The target was a Nudix hydrolase domain-containing protein from unclassified Elusimicrobiota.

Target sequence: MITKDRKVRISAKAIIIRNGKVLLMRARDRAGVYYLLPGGGQRNGETLHETLVRECIEETGVLVQPDQPRYIRDYVARNHEFAKYDGDFHQVEIMFPCAFVKKVGEPHEPDARQTGISWVSTARLGRIRLYPSLLKILIAPDGRLRGPLYLGDSN

Starting minibinder: MAGNEVTRRDRRAQLRALARFVVKYGLEGPRQLRILELFIELYQAGQRGEVTRREFLRRLRELEREASQ

This is the structural model for those sequences.
Amino acid sequence: MITKDRKVRISAKAIIIRNGKVLLMRARDRAGVYYLLPGGGQRNGETLHETLVRECIEETGVLVQPDQPRYIRDYVARNHEFAKYDGDFHQVEIMFPCAFVKKVGEPHEPDARQTGISWVSTARLGRIRLYPSLLKILIAPDGRLRGPLYLGDSN
Amino acid sequence: MAGNEVTRRDRRAQLRALARFVVKYGLEGPRQLRILELFIELYQAGQRGEVTRREFLRRLRELEREASQ
Repeated sequence: MITKDRKVRISAKAIIIRNGKVLLMRARDRAGVYYLLPGGGQRNGETLHETLVRECIEETGVLVQPDQPRYIRDYVARNHEFAKYDGDFHQVEIMFPCAFVKKVGEPHEPDARQTGISWVSTARLGRIRLYPSLLKILIAPDGRLRGPLYLGDSN
Repeated sequence: MAGNEVTRRDRRAQLRALARFVVKYGLEGPRQLRILELFIELYQAGQRGEVTRREFLRRLRELEREASQ
């Protein structure tokens, strides 16, 4: 019997750089602290920009103004280090530069593993566990975004 | 002033309204920034339960009319 595959999820993620630092979600597992971009799954009836503004306020309390999409990646969970936990999860992530506008609230509805938010120097990304790890190369130490639009399957 | 009971559904609706406002009307120019600041204040008051659902929607409609002018 063939079981129906899970649908591919669409996610919008924000790259928010301010005063030489990038805003990251902070989480932990058995190996310690790790970091992710803020953002999340698109809901029916939302544009990607609407998803992005909503998720940034919800996860970080920060209101942003999104720019044009900058990076697209697949995350095919079975191919990466969290396969045991994420299984057959697959999402297409679209990453947008976003201008910081204002803090408008406190984070709520965090991931079960999420411990907070952090502003991390763009010059120090090589020193942390950051997913997708390509961000350590794509975000230059001076904060310039570089590299191609489509990144393939990466974490 | 006595606080109003605000539900999780209300908070989500207020958040969605702010996100859609920002995307639709943007932040260009001092008039739009002033209207956005008023909406942010309304949003924060709504999150704290300091306005009723009816008052939130009434003020939202006023801000949308101003933003569309």

Every structure and binding outcome here was computed, and nothing was measured.

Trial 1 combined Val22Gln, Leu27Thr and Ile40Trp, and predicted binding fell far below that of the starting design. Binder Val22 and Ile40 had both rested against target Leu63, with Ile40 also reaching Val104, while binder Leu27 lay across target Gln65 and Val101. The variant could not be placed reliably. Adding polarity and bulk to these hydrophobic contacts may have spoiled the fit.

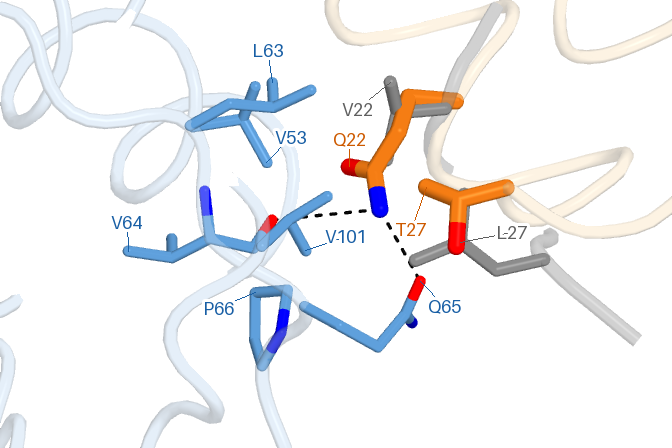
Val22Gln and Leu27Thr near target Leu63, Gln65 and Val101, with old side chains gray, new ones orange and target residues blue. These views use one predicted model apiece and draw its polar contacts as dashes; only those that persist from model to model count as bonds in the text.

In trial 2, the model said Leu15Phe with Glu37Met greatly weakened the interface. Binder Leu15 had nestled against target Arg54 and Ile57, and binder Glu37 had formed a salt bridge with target Lys102. No dependable pose emerged. A rigid ring may have fitted poorly in the leucine's place, and methionine had no charge to pair with lysine.

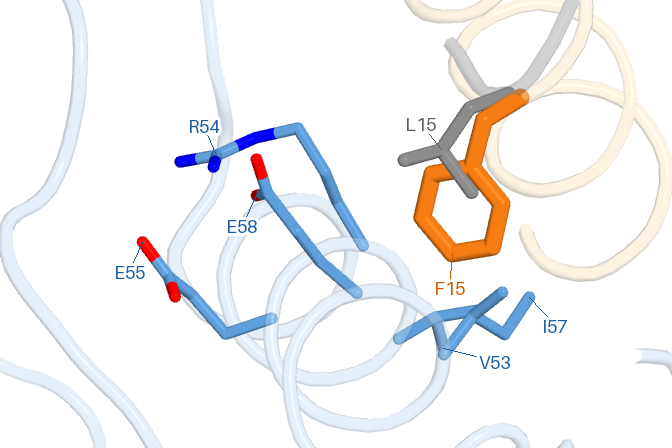
Leu15Phe laid onto the earlier pose, near target Arg54, Ile57 and Glu58.

Carrying Arg8Asn and Leu15Trp in trial 3, the binder was predicted to hold the target far more weakly than the working design did. Binder position 8 only grazed the target before and after. The tryptophan kept target Ile57 but exchanged Arg54 for Glu58 and His108. The binder shifted, and its Ile40 left target Leu63, suggesting that the large ring fitted only by displacing the binder.

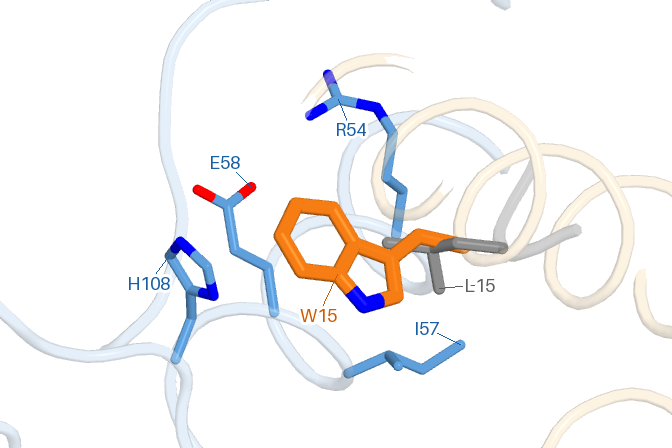
Leu15Trp with target Arg54, Ile57, Glu58 and His108.

The trial 4 variant, with Arg20Leu, Glu28Leu and Glu37Gln, was modelled as a much poorer binder. Binder Leu20 still touched target Glu50, but without arginine's complementary charge, and position 28 stayed out of contact. Binder Gln37 merely brushed target Lys102, ending the salt bridge. Binder Leu18, Val22 and Ile40 gained contacts, while Ala19 lost target Arg54. Removing charges opposite those of the target was one plausible cost.

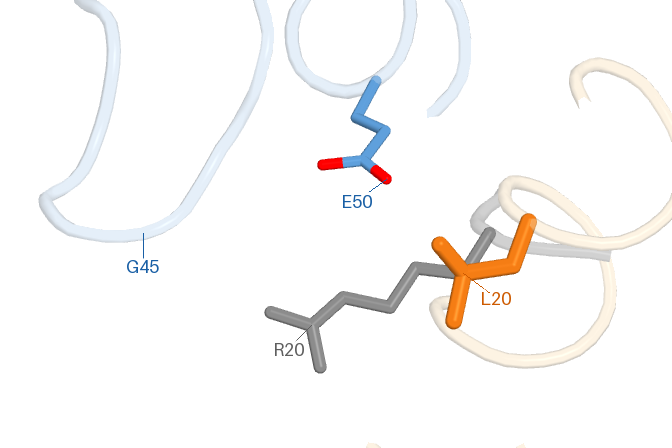
Arg20Leu beside target Gly45 and Glu50.

With Leu18Gly, Ala19Met and Glu28Ser in trial 5, binding would probably have been severely compromised. Binder Leu18 had covered target Ile57, Ala19 had sat against target Val53 and Arg54, and Glu28 had made no lasting contact. The variant's placement was uncertain. Glycine removes a hydrophobic side chain and destabilizes helices, while methionine may have been too long for the alanine's space.

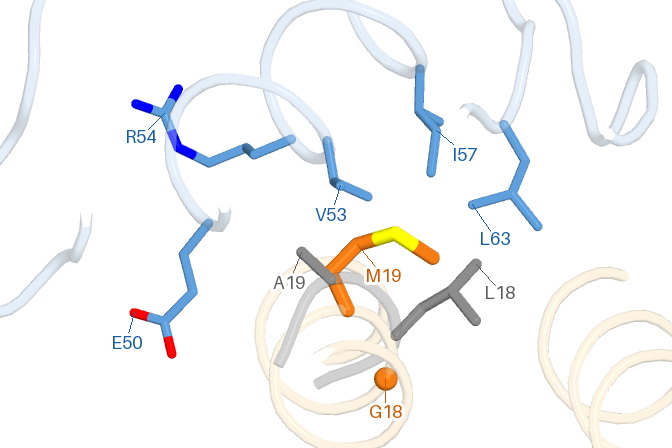
Ala19Met and Leu18Gly laid onto the earlier pose, near target Val53, Arg54 and Ile57.

For trial 6, the model said Arg8Pro, Leu27Trp and Gln44Phe weakened the interface. Binder position 8 lost its faint contact, and Trp27 met the same target Gln65 and Val101 as the leucine had. Binder Phe44 still touched target Val104 but could not make glutamine's hydrogen bond to its backbone. That loss may have mattered, as may a proline in the first helix.

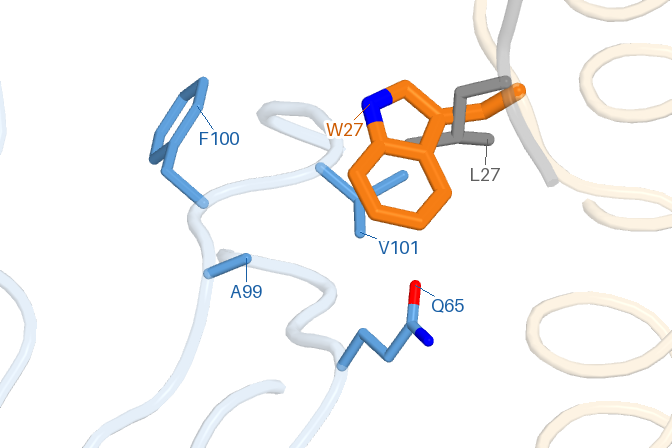
Leu27Trp near target Gln65 and Val101, with the old binder laid onto the new pose.

Carrying Arg11Lys and Leu33Gln in trial 7, the binder formed a stronger predicted interaction, and both substitutions entered the working design. Neither position touched the target consistently before or after. Binder Arg16 no longer sat near the like-charged target Arg43, which may have eased repulsion, but direct contacts did not explain the gain. In this design, binder Arg16 hydrogen-bonded to the backbone of target Gly45, and binder Glu37 had no regular partner.

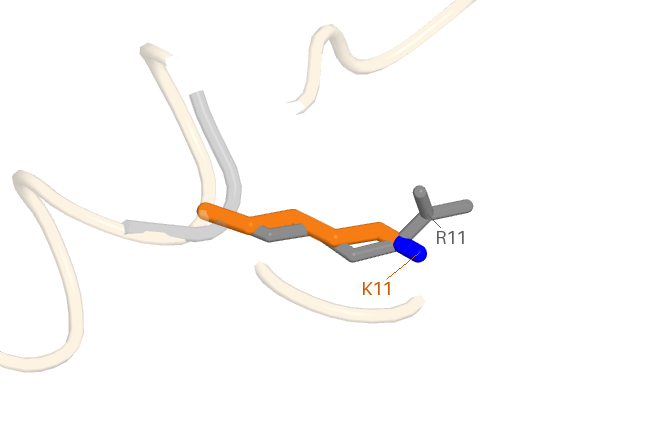
Arg11Lys, with no target residue close enough to draw.

In trial 8, the variant with Lys24Arg and Leu63Ile behaved in the model about like the working design and was not kept. Both were conservative substitutions at binder positions that made no lasting target contact in either form.

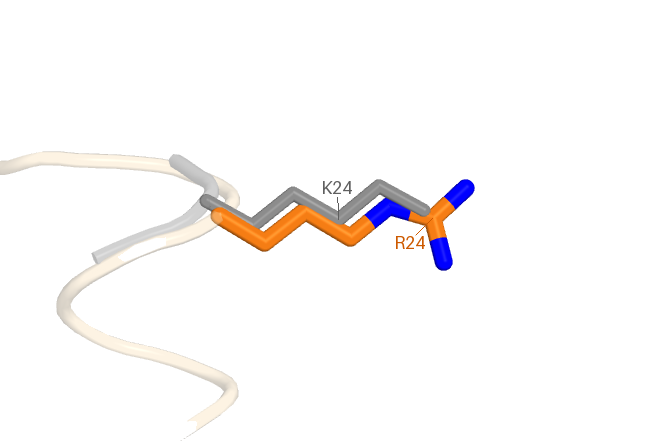
Lys24Arg, with no target residue within drawing range.

With Gly3Ala, Lys24Arg and Arg54Glu in trial 9, binding would probably have been essentially unchanged, so the working design stayed. All three binder positions remained off the interface, which likely explained why even a charge reversal in the third helix was tolerated.

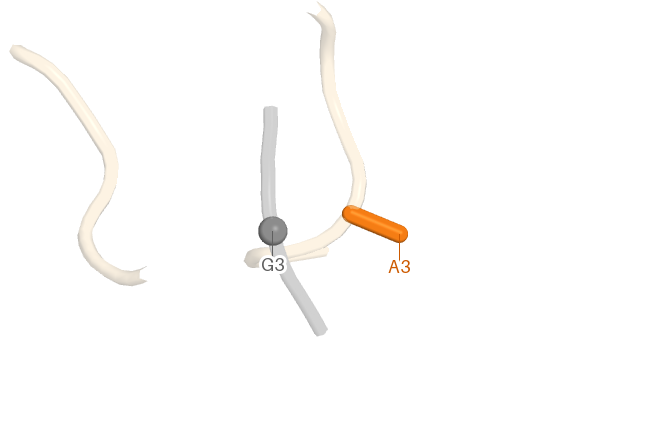
Gly3Ala, with no target residue near enough to show.

In trial 10, the model said Leu15Phe with Arg16Asn weakened the interface sharply. Binder Leu15 had been lying against target Arg54, Ile57 and Glu58, and binder Arg16 had reached the backbone of target Gly45. No trustworthy pose was found. The ring may again have crowded its site, and asparagine was probably too short for arginine's hydrogen bond.

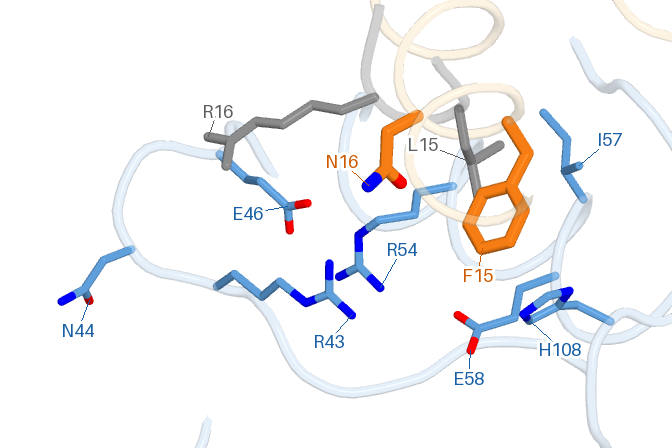
Leu15Phe and Arg16Asn near target Glu46, Arg54, Ile57 and Glu58.

Carrying Arg16Asn and Val23His in trial 11, the binder made a far weaker predicted interaction. Binder Asn16 lost the bond to target Gly45 and only skimmed Arg54. Binder His23 kept target Glu50 but traded His49 for Thr47. Binder Ala19 also lost target Arg54, and Val22 lost target Leu63, suggesting that the first helix was less well seated.

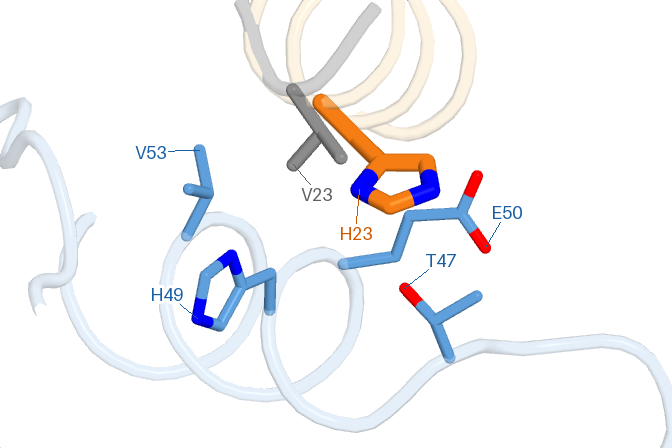
Val23His among target Thr47, His49, Glu50 and Val53.

The trial 12 variant, with Leu15Phe and Arg20Ser, came out as a severely compromised binder in the prediction. It had no reliable pose to compare with binder Leu15's snug fit or Arg20's contact with target Glu50. Serine offered neither arginine's reach nor its charge. Every aromatic variant at position 15 had now fared badly, although each carried a second substitution.

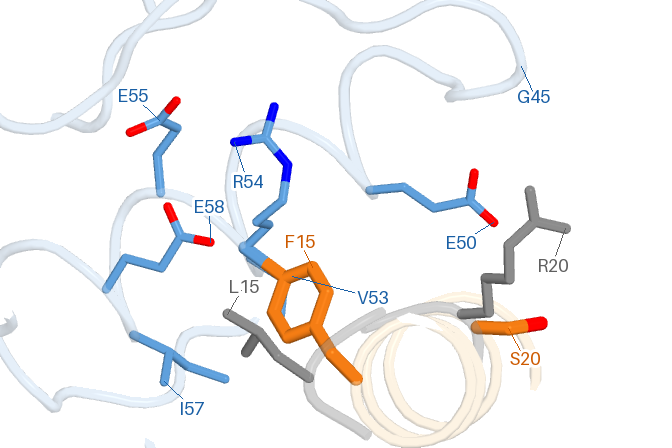
Leu15Phe and Arg20Ser near target Glu50, Arg54 and Ile57.

With Leu18Asp and Ala19Lys in trial 13, binding would probably have been drastically reduced. The model could not settle on a placement. Charged groups had replaced nonpolar binder side chains facing target Ile57, Val53 and Arg54. Burying them would be costly, and the lysine might also have been repelled by that arginine.

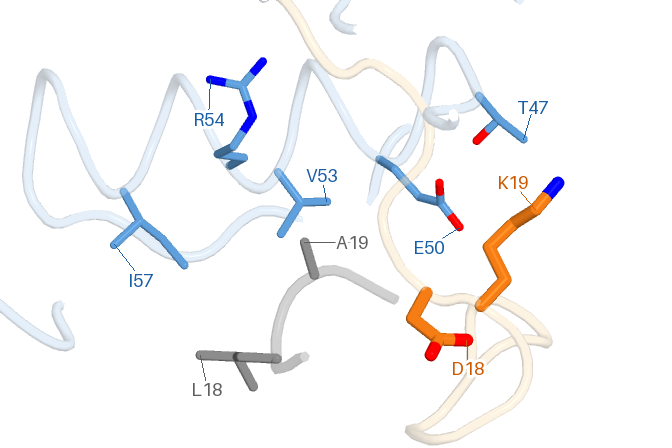
Ala19Lys and Leu18Asp laid onto the earlier pose, near target Val53, Arg54 and Ile57.

For trial 14, the model said Leu18Ile, Ala19Ile and Gln44Asn left the interface far weaker. Again the pose was uncertain. Binder positions 18 and 19 stayed hydrophobic, so shape may have mattered too: isoleucine branches close to the backbone and needs much more room than alanine. Binder Asn44 may also have fallen short of the target Val104 backbone that glutamine had bonded to.

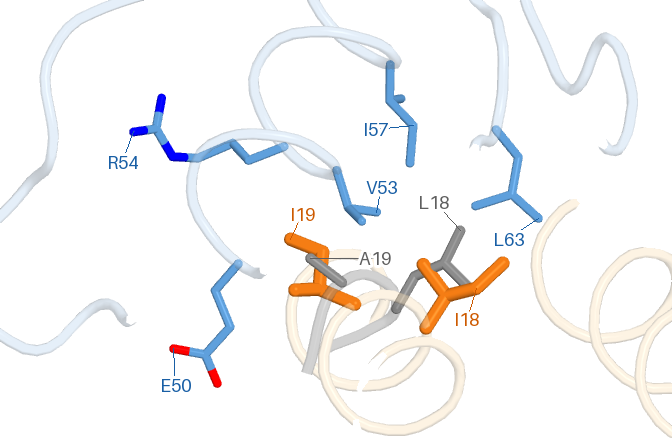
Ala19Ile and Leu18Ile near target Val53, Arg54, Ile57 and Leu63.

Carrying Gly26Arg and Leu27Gly in trial 15, the binder roughly matched the working design in predicted binding and did not replace it. Binder Gly27 gave up target Gln65 and Val101. However, Arg26 leaned on Gln65, which the old glycine had only grazed, and hydrogen-bonded to the backbone of target Pro66. Binder Gln44 also settled against target Val104. These gains may have offset the missing leucine.

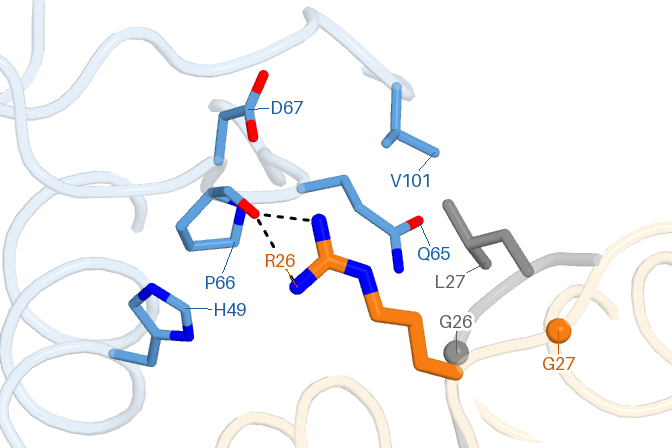
Gly26Arg and Leu27Gly near target Gln65, Pro66 and Val101.

The trial 16 variant, with Leu18Gln, Leu27Ala and Leu36Ala, was computed to be a far poorer binder. The binder's leucines had covered target Ile57, the Gln65 and Val101 pair, and Leu63, respectively. Without them, no credible pose emerged, probably because too much hydrophobic surface disappeared at once.

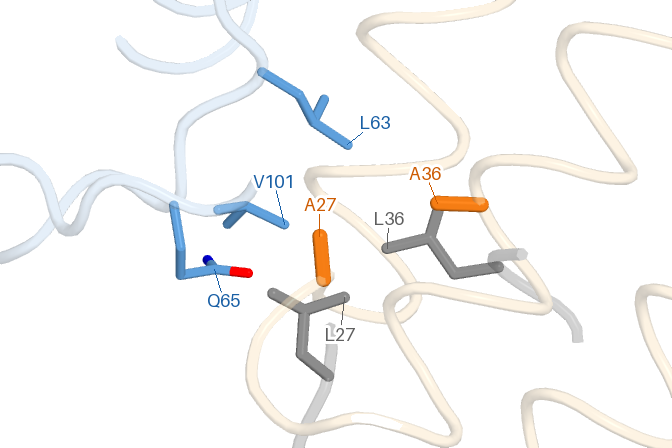
Leu27Ala and Leu36Ala near target Leu63, Gln65 and Val101.

With Gln14Leu, Glu37Arg and Ser68Arg in trial 17, binding would probably have been greatly improved, and all three entered the working design. None of these positions held a target contact before or after, so the effect appeared indirect. Binder Arg8 gained a salt bridge with target Glu58, and binder Arg12 came against the same glutamate. These gains apparently outweighed Arg12's approach to the positive target Arg43 and binder Val22's loss of target Leu63. No single substitution could be credited.

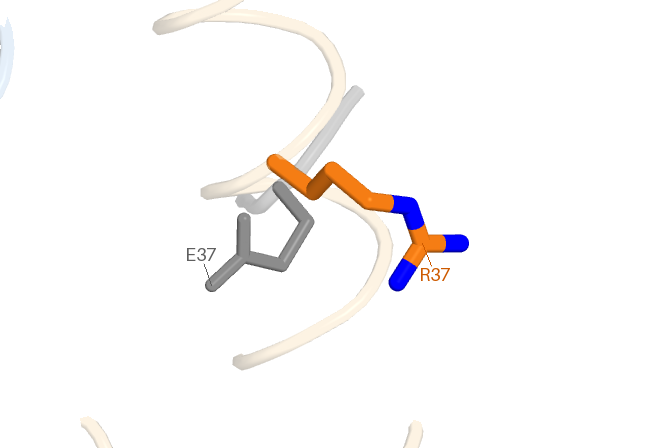
Glu37Arg, with the old binder laid onto the new pose and no target residue close enough to draw.

That variant was the best overall, with a confidently modelled interface and far better predicted binding than the start. It carried Arg11Lys, Gln14Leu, Leu33Gln, Glu37Arg and Ser68Arg.

Final sequence: MAGNEVTRRDKRALLRALARFVVKYGLEGPRQQRILRLFIELYQAGQRGEVTRREFLRRLRELEREARQ

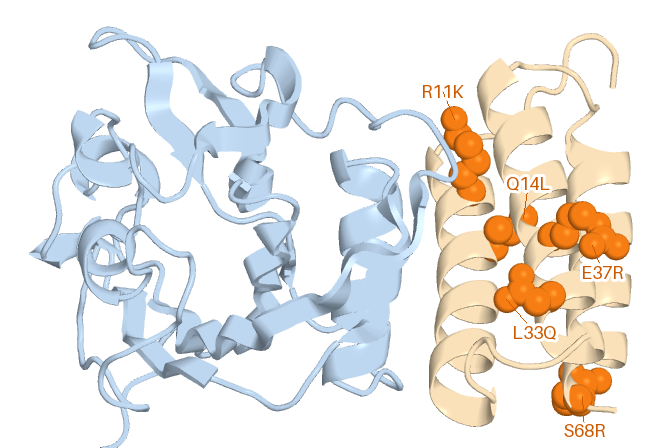
The final complex, with the target pale blue, the binder pale orange and side chains that differ from the start as orange spheres.

The predictions favored a closely fitted, nonpolar binder face against the target helix running from His49 to Glu58. That meant leucines at binder positions 15 and 18 against target Ile57, a small alanine at 19 against Val53 and Arg54, and valine at 23 against His49 and Glu50. Binder Leu36 and Ile40 extended this face to target Leu63 and Val104, and Tyr43 added to the cover on Ile57. Binder Leu27 met target Gln65 and Val101, though it could be given up when Arg26 was present.

Around that face, the models favored long polar side chains. Binder Arg8 and Arg12 paired with target Glu58, Arg16 paired with Glu46 and bonded to the Asn44 backbone, and Arg20 lay against Glu50. Binder Gln44 and Gln47 bonded to the backbones of target Val104 and Glu106. The early salt bridge to target Lys102 was dispensable.

The predictions argued against aromatic rings at binder position 15, larger residues at 19, glycine or polar residues at 18, and shorter side chains at 16, 20 and 44, although each was tested only alongside other substitutions. Both predicted gains came from keeping the contacting residues and changing positions outside the interface.